# Shaping a nanobody against a KilA-N domain-containing protein

The starting design is a nanobody modelled against a KilA-N domain-containing protein from Trichomonas vaginalis.

Target sequence: MEKKLHAKDEVMKAKDKSIQKRIPRSVPKGKEKNYKYMIYTEEMENEEDRDMVMLHLVRRNNKSFYDLAKIYKSDRNWFYRENLPISMTPNEDVKQIVQDTLPQTHYDMKGCTILTFKEDLPLLKEKITEYFDNFKQVE

Starting nanobody: QVQLQESGGGLVQAGGSLRLSCAASGNLSSYQRVGWYRQAPGKEREFVAGIYGTRTIYADSVKGRFTISRDNAKNTVYLQMNSLKPEDTAVYYCAARNLMSSYAYWGQGTQVTVSS

In silico complex, binder last:
């Protein structure tokens, strides 16, 4: 009886997390909000694409973020947040924001990269900023 | 896959006009950038004009004289060339690609010759 009730509770808890977000990995003590998120830019090489820009989406813990320090300190750093919990899915959420904000003809996506028009960047930054600022209020 | 066929090239006097067509055998996706390129003898192929959705971009040498357009119902992209100059003489190619792809589908080309 107790074993079946406990297993049922664990299934319900896992199901609830699956409905809202994927179950996060356990976070080591003292590191619950040690994830950093950056979106950095890359200029297009070809003349026919000069009105476009590549956005690179990266999430790192504090240790692994060190190898991005030069980009972080440069004008390629377009958007940055730190102290994020592992339960967030920022790459998936940012991609969804782009899809909800722009016509399909204004972007393309592959993996952790978004290609979009430079003129759309201010609107995207506004929506992404709003999402990240409001996310902490839910907690 | 898409196959592209250019048409509308020919001989025209300077100051004249010509309309090139790029017909696709497969459906062009709204996600593909379609462009016109040209190559004169002894020169490298150069970008002329591109279209993606409703957005257009032109090489500086043709801006104001050439207009690119797309008819999705006919699966065709056009290049309207006005005020033609002898330096516009080249083989004109259309090409289609996805925005993030390094490869493109090329047509066979159509010759445009502008006589003085």
């Amino acid at each position: 009886m107790e074993k079946k009730l406990h297993a049922k509770d664990e299934v319900m808890k896992a199901k609830d997390k699956s409905i809202q977000k994927r179950i996060p990995r356990s976070v080591p003590k003292g590191k619950e909000k040690n994830y950093k998120y950056m979106i950095y830019t890359e200029e297009m090489e070809n003349e026919e694409d000069r009105d476009m820009v590549m956005l690179h989406l990266v999430r790192r813990n504090n240790k692994s973020f060190y190898d991005l320090a030069k980009i972080y300190k440069s004008d390629r750093n377009w958007f940055y947040r730190e102290n994020l919990p592992i339960s967030m899915t920022p790459n998936e959420d940012v991609k969804q924001i782009v899809q909800d904000t722009l016509p399909q003809t204004h972007y393309d996506m592959k993996g952790c990269t978004i290609l979009t028009f430079k003129e759309d960047l201010p609107l995207l930054k506004e929506k992404i900023t709003e999402y990240f600022d409001n996310f902490k209020q839910v907690e | 896959q898409v196959q592209l066929q250019e048409s509308g090239g020919g001989l025209v006097q300077a100051g004249g006009s010509l309309r090139l067509s790029c017909a696709a055998s497969g459906n062009l996706s709204s996600y593909q950038r379609v462009g016109w390129y040209r190559q004169a003898p002894g020169k490298e192929r150069e970008f002329v004009a591109g279209i993606y959705g409703t957005r257009t971009i032109y090489a500086d040498s043709v801006k104001g004289r050439f207009t690119i357009s797309r008819d999705n119902a006919k699966n065709t992209v056009y290049l309207q060339m006005n005020s033609l100059k002898p330096e516009d003489t080249a083989v004109y190619y259309c090409a289609a690609r996805n925005l993030m792809s390094s490869y493109a589908y090329w047509g066979q080309g159509t010759q445009v010759t502008v006589s003085s």

All structures and binding effects here come from computation rather than experiment. Numbering is sequential along each chain and follows no antibody scheme.

The nanobody sits across acidic and hydrophobic patches. Its Arg33 (CDR1) forms salt bridges with target Asp49 and Asp51, its Arg97 (CDR3) also pairs with Asp49, and its framework Tyr37 hydrogen-bonds to target Glu48. In CDR2, Tyr52 and Arg55 rest on target Phe117, and Arg55 also reaches target Glu119 and Asp120. In CDR3, Leu99 and Met100 cover the strands around target Leu115. This design is the current lead, on which each step builds until a better one replaces it.

## Step 1

With Ser30→Gly and Tyr52→Phe in the binder, predicted affinity is much lower. Ser30 grazes target Thr105, while Tyr52 lies against target Thr105 and Phe117. The variant has no reliable pose, so the effects of a more flexible CDR1 and a missing ring hydroxyl cannot be separated.

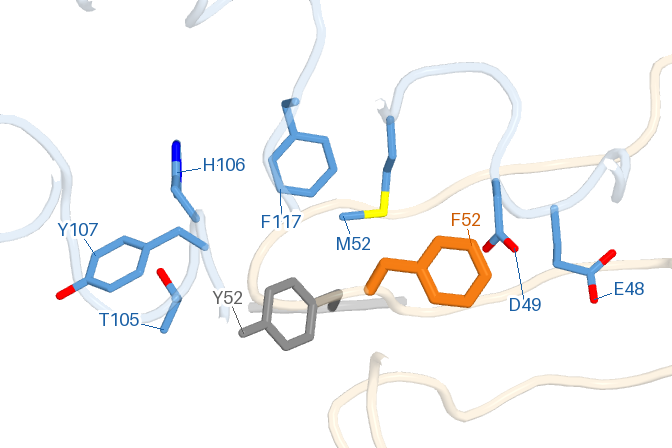
Tyr52→Phe, with the old side chain gray, the new one orange, and target residues including Thr105 and Phe117 blue. Throughout, dashed lines are the polar contacts of just the one model drawn; the text counts only contacts that most of the models share.

## Step 2

Arg33→Asp and Tyr52→Glu greatly reduce predicted binding. One carboxylate replaces the arginine paired with target Asp49 and Asp51, and another replaces the ring on target Phe117. No dependable complex emerges, but charge repulsion and the cost of burying an acid are plausible causes.

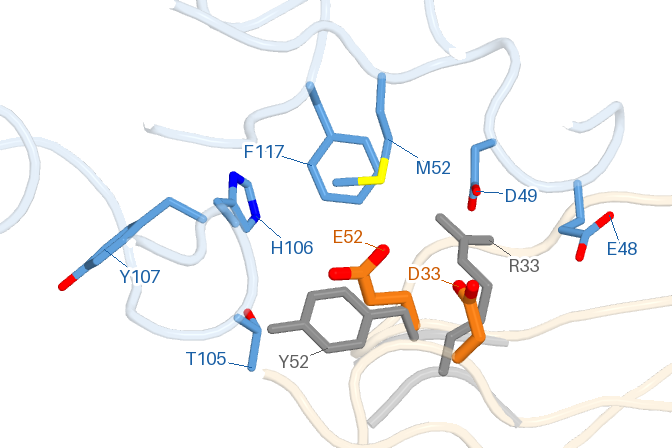
Arg33→Asp and Tyr52→Glu, overlaid on the earlier pose near target Asp49 and Phe117.

## Step 3

Arg33→Glu comes with Tyr52→Arg, and predicted affinity is far lower. An acid again replaces the partner of target Asp49 and Asp51, while a charge replaces the aromatic contact with target Phe117. Either could be unfavorable, though the variant's placement is uncertain.

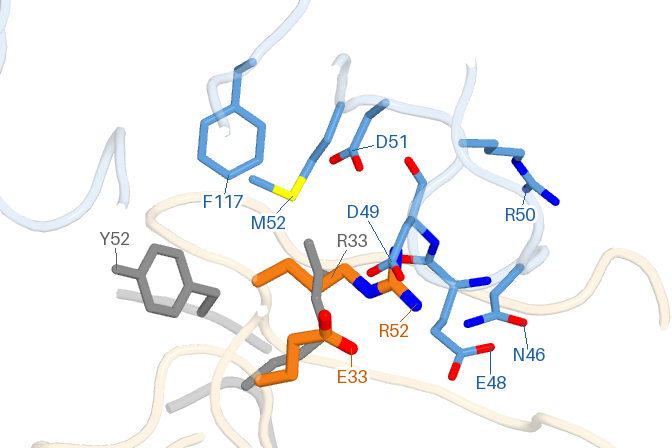
Arg33→Glu and Tyr52→Arg, overlaid on the earlier pose near target Asp49, Asp51 and Phe117.

## Step 4

Combining Gln32→Asn, Ile57→Lys and Met100→Phe reduces predicted binding. In the current lead, Gln32 has no stable partner, Ile57 touches target Glu48 and Arg50, and Met100 lies on the target strands between Asp108 and Leu115. Without a trustworthy new pose, the contacts cannot identify the cause.

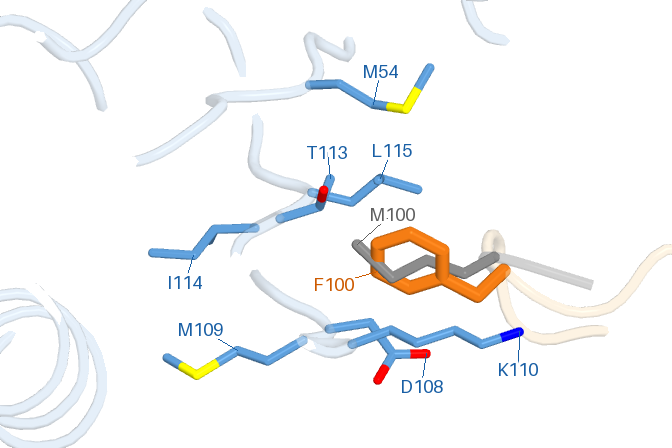
Met100→Phe beside target Asp108, Lys110 and Leu115.

## Step 5

After Ser30→Asn and Arg55→Asp, predicted affinity is lower. Ser30 only brushes the target, but Arg55 hydrogen-bonds to target His106 and pairs with target Glu119 and Asp120. Aspartate would probably be repelled there, although the variant cannot be placed with confidence.

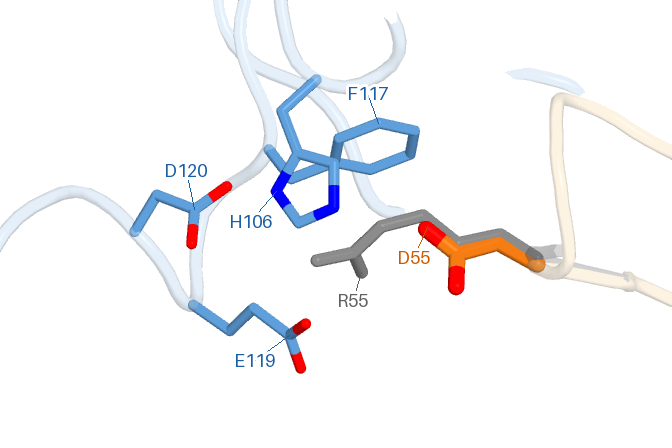
Arg55→Asp, overlaid on the earlier pose near target His106, Glu119 and Asp120.

## Step 6

Ser30→Glu and Tyr31→Gly leave predicted binding essentially unchanged. Tyr31's hydrogen bond and packing with target Gln104 disappear, Gly31 just reaches target Thr105, and Glu30 finds no lasting partner. Binder Ile57 and Leu99 also lose some packing. These contacts seem dispensable in this setting, but the starting design remains the current lead.

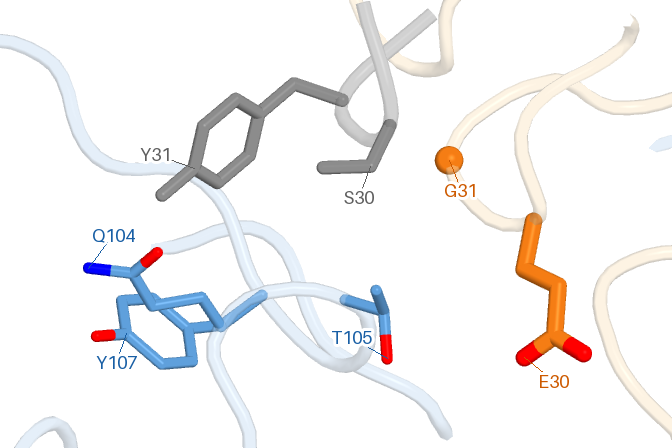
Ser30→Glu and Tyr31→Gly near target Gln104, Thr105 and Tyr107.

## Step 7

Gly53→Gln, Ile57→Lys and Met100→Phe together improve predicted binding. Where glycine hardly reaches target Thr105, Gln53 rests against it and hydrogen-bonds to target Asp108. Lys57 keeps isoleucine's contact with target Glu48 and adds a hydrogen bond to its backbone, while Phe100 covers much the same surface as methionine. The pose shifts, bringing binder Ser30, Tyr31 and Tyr52 onto target Asp108 too.

Step 4 shares the changes at 57 and 100, so gaining Gln53, keeping Gln32, or both may make the difference. All three changes carry forward in the current lead.

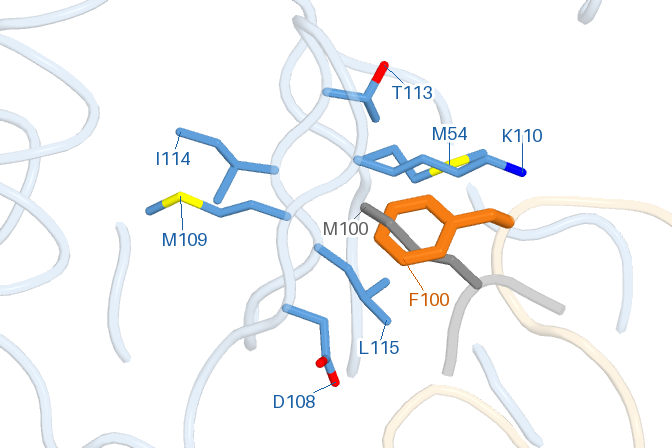
Met100→Phe among target Met54, Asp108, Lys110 and Leu115.

## Step 8

With Arg33→Asn, Arg97→Leu and Ser101→Asp, predicted binding is sharply reduced. The two arginines form salt bridges across target Glu48, Asp49 and Asp51, whereas Ser101 has no regular contact. Removing both positive charges and adding a negative one probably suits this acidic patch poorly, but no reliable pose confirms it.

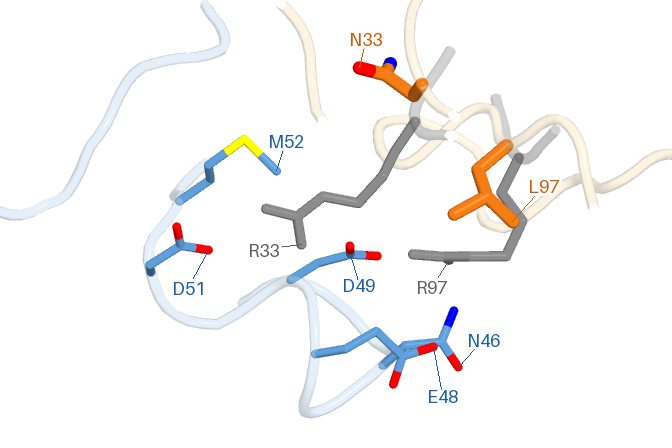
Arg33→Asn and Arg97→Leu, overlaid on the earlier pose near target Glu48, Asp49 and Asp51.

## Step 9

Arg33→Tyr, Gln53→Ser and Lys57→Arg give much lower predicted affinity. They replace residues bonded to the target's acidic patch and its Asp108. Serine may be too short, or tyrosine and arginine awkward to fit, but the new arrangement is too uncertain to tell.

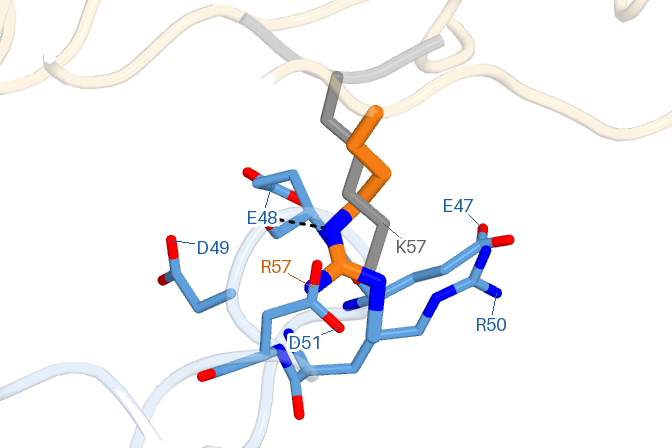
Lys57→Arg near target Glu48, Arg50 and Asp51.

## Step 10

Tyr52→Leu is paired with the reversion Gln53→Gly, and predicted binding is strongly reduced. Leucine keeps tyrosine's contacts with target Met52 and Phe117 but misses Leu115. Both binder positions lose their hydrogen bonds to target Asp108, and glycine only skims target Thr105. The smaller residues probably leave this area underfilled.

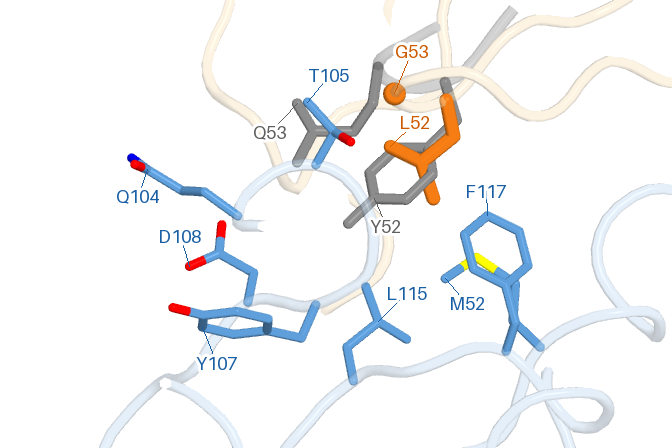
Tyr52→Leu and Gln53→Gly near target Thr105, Asp108, Leu115 and Phe117.

## Step 11

Lys57→Asn alone lowers predicted affinity. Asparagine keeps the hydrogen bond to the backbone of target Glu48 but loses the packing against that residue. The binder shifts, and its Ser30 and Tyr31 leave target Asp108. Lysine's length or charge thus seems to offer something beyond the hydrogen bond.

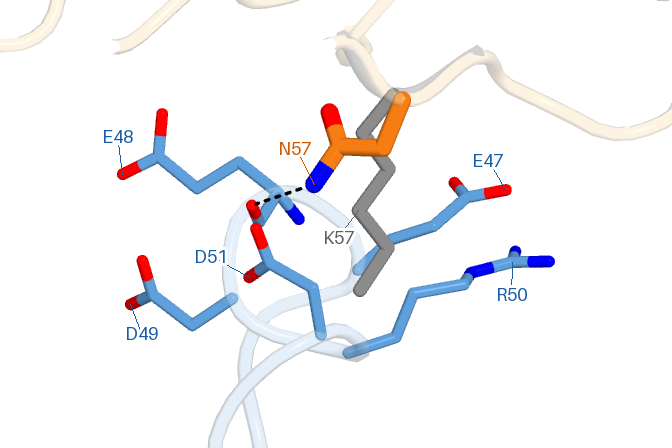
Lys57→Asn near target Glu48 and Asp51, with the old binder overlaid on the new pose.

## Step 12

For Arg55→Asp with Leu99→Val, predicted affinity is far lower. Arg55 pairs with target Glu119, and Leu99 nestles among target Met44, Met52 and Leu115. The variant has no convincing pose, but charge reversal and shorter hydrophobic reach could both contribute.

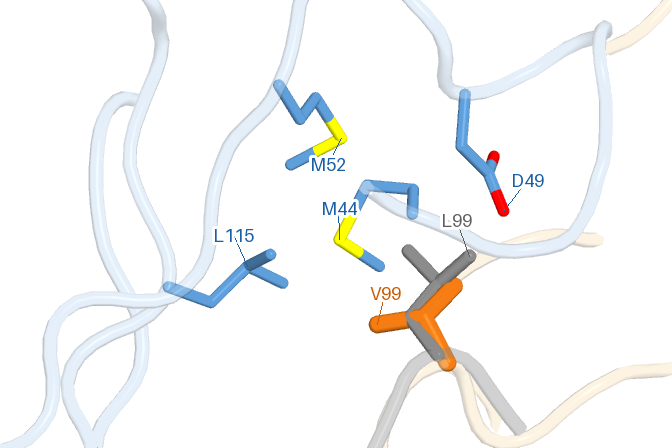
Leu99→Val beside target Met44, Met52 and Leu115.

## Step 13

The single change Tyr31→Phe greatly reduces predicted binding. Tyr31 leans on target Asp108, and without its hydroxyl the binder cannot be placed reliably. The contacts do not explain this, particularly since glycine is tolerated here in the different background of step 6.

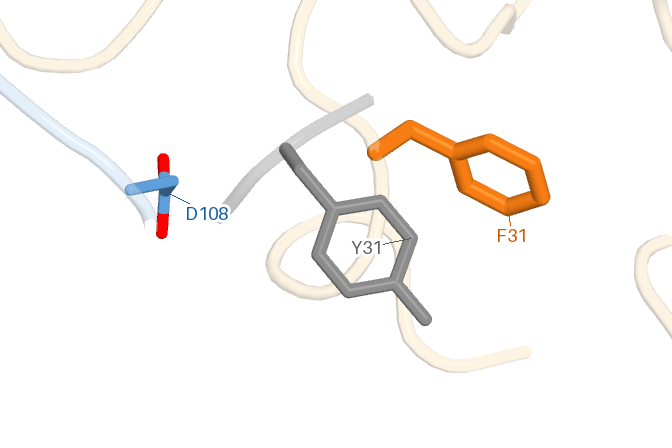
Tyr31→Phe, overlaid on the earlier pose beside target Asp108.

## Step 14

With Ser30→Arg, Phe100→Ile and Tyr103→Gly, predicted binding is reduced. Binder position 30 trades its hydrogen bond with target Asp108 for one to the backbone of target Gln104. Ile100 still covers the strands, and position 103 has no steady partner either way. Binder Tyr52 and Gln53 also lose their bonds to Asp108, so disruption of that network may be the cost.

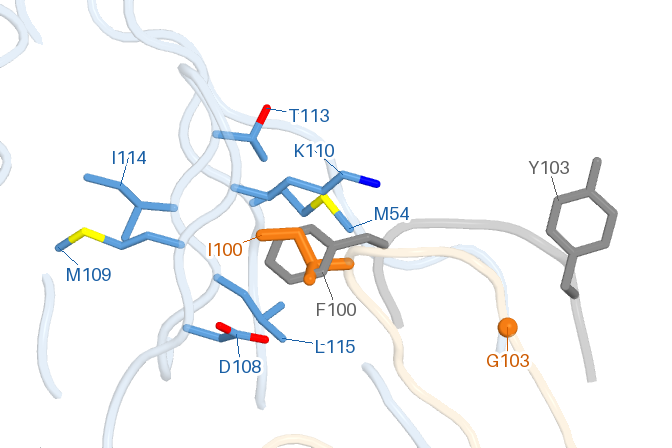
Phe100→Ile and Tyr103→Gly, shown with target Met54, Asp108 and Leu115.

## Step 15

Ser101→Tyr makes predicted affinity much lower. Neither side chain consistently touches the target. Elsewhere, binder Ser30 and Tyr31 leave target Asp108, Tyr31 moves onto target Gln104 and Thr105, and binder Tyr52 loses target Met52. The effect appears indirect, perhaps through a reshaping of CDR3.

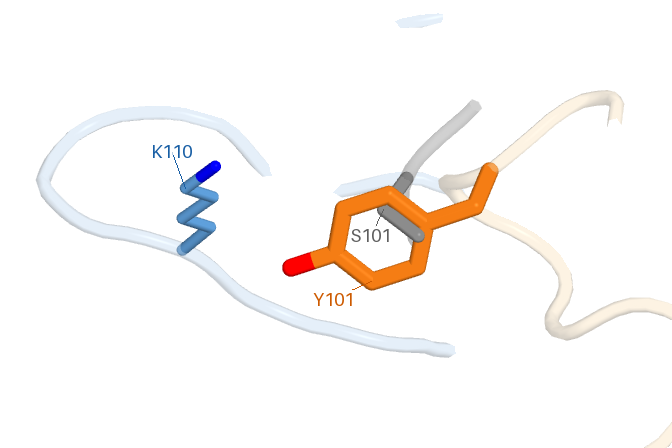
Ser101→Tyr and target Lys110, with the old binder overlaid on the new pose.

## Step 16

With Arg33→Leu, predicted affinity is higher. Leucine only grazes target Asp49, giving up arginine's salt bridges and its hydrogen bond to the target backbone. Binder Lys57 now pairs with target Asp51, and binder Gln53 bonds to the backbone of target Tyr107.

A compact, neutral residue may avoid the cost of stripping water from arginine while Lys57 takes over part of its role. The earlier replacements at binder position 33 are acidic, polar or bulky and all come with other changes, so they do not show that arginine is required. Leu33 joins the current lead.

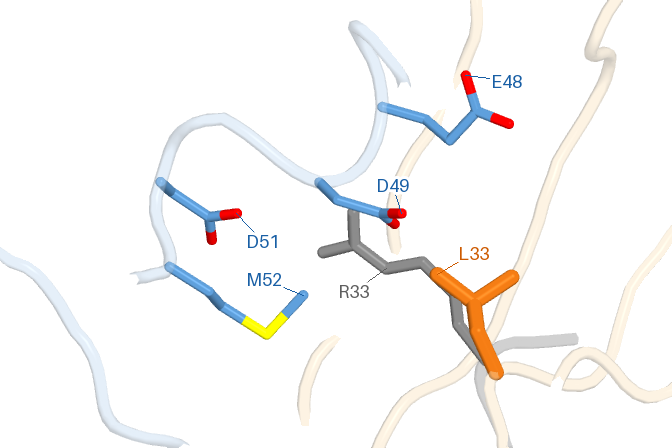
Arg33→Leu near target Glu48, Asp49 and Asp51.

## Step 17

Tyr52→Phe and Tyr103→Arg improve predicted binding. Phe52 retains the ring's contacts with target Met52, Leu115 and Phe117 and adds Tyr107. Arg103, like the tyrosine before it, has no persistent contact. The less polar ring may suit the hydrophobic patch, and the added charge may complement the target's acids, but neither change is isolated.

Both enter the current lead. The same phenylalanine appears in step 1, suggesting that the loss there reflects Gly30 or the different background.

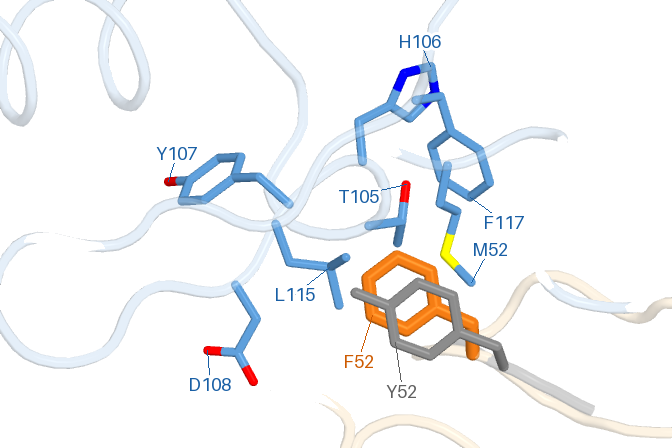
Tyr52→Phe among target Met52, Tyr107, Leu115 and Phe117.

## Step 18

After Leu99→Lys, predicted affinity is far lower. Lysine still touches target Met44 and Leu115 and gains a salt bridge to target Asp49, but loses target Met52. The ion pair probably cannot repay the cost of placing a charge in a hydrophobic site, and Leu99 stays.

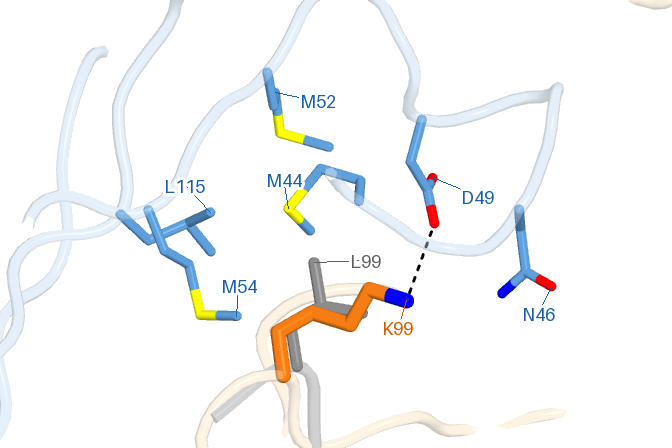
Leu99→Lys near target Met44, Asp49, Met52 and Leu115.

## What this target wants from a binder

The best design is that of step 17, with predicted affinity far higher than at the start. It carries Arg33→Leu, Tyr52→Phe, Gly53→Gln, Ile57→Lys, Met100→Phe and Tyr103→Arg, and its interface is modelled with confidence.

Final nanobody: QVQLQESGGGLVQAGGSLRLSCAASGNLSSYQLVGWYRQAPGKEREFVAGIFQTRTKYADSVKGRFTISRDNAKNTVYLQMNSLKPEDTAVYYCAARNLFSSRAYWGQGTQVTVSS

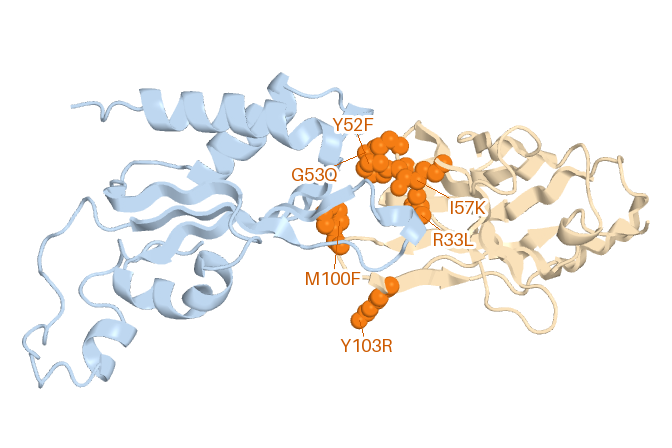
The final complex, with the target pale blue, the binder pale orange, and side chains that differ from the start as orange spheres.

The predictions favor a hydrophobic center. An aromatic ring at binder position 52 meets target Met52, Tyr107, Leu115 and Phe117. Leucine at binder position 99 sits among target Met44, Met52 and Leu115, and a large nonpolar residue at 100 covers the neighboring strands.

Around that center, they favor long, positively charged side chains: binder Arg55 for target Glu119, Lys57 for target Asp51, and Arg97 for target Glu48 and Asp49. Binder Gln32 hydrogen-bonds to target Asp108 and Gln53 to the backbone of target Tyr107, while framework Tyr37 and Phe47 rest on target Glu48. With Lys57 present, binder position 33 fares better as leucine than as arginine.

The predictions disfavor lysine at binder position 99, asparagine at 57, phenylalanine at 31 and tyrosine at 101. Acids at 33 or 55 and smaller residues at 52 and 53 also look unfavorable, though that evidence comes from combined changes. Overall, predicted binding is best with nonpolar residues in the center and positive charges reaching the target's acids from the edges.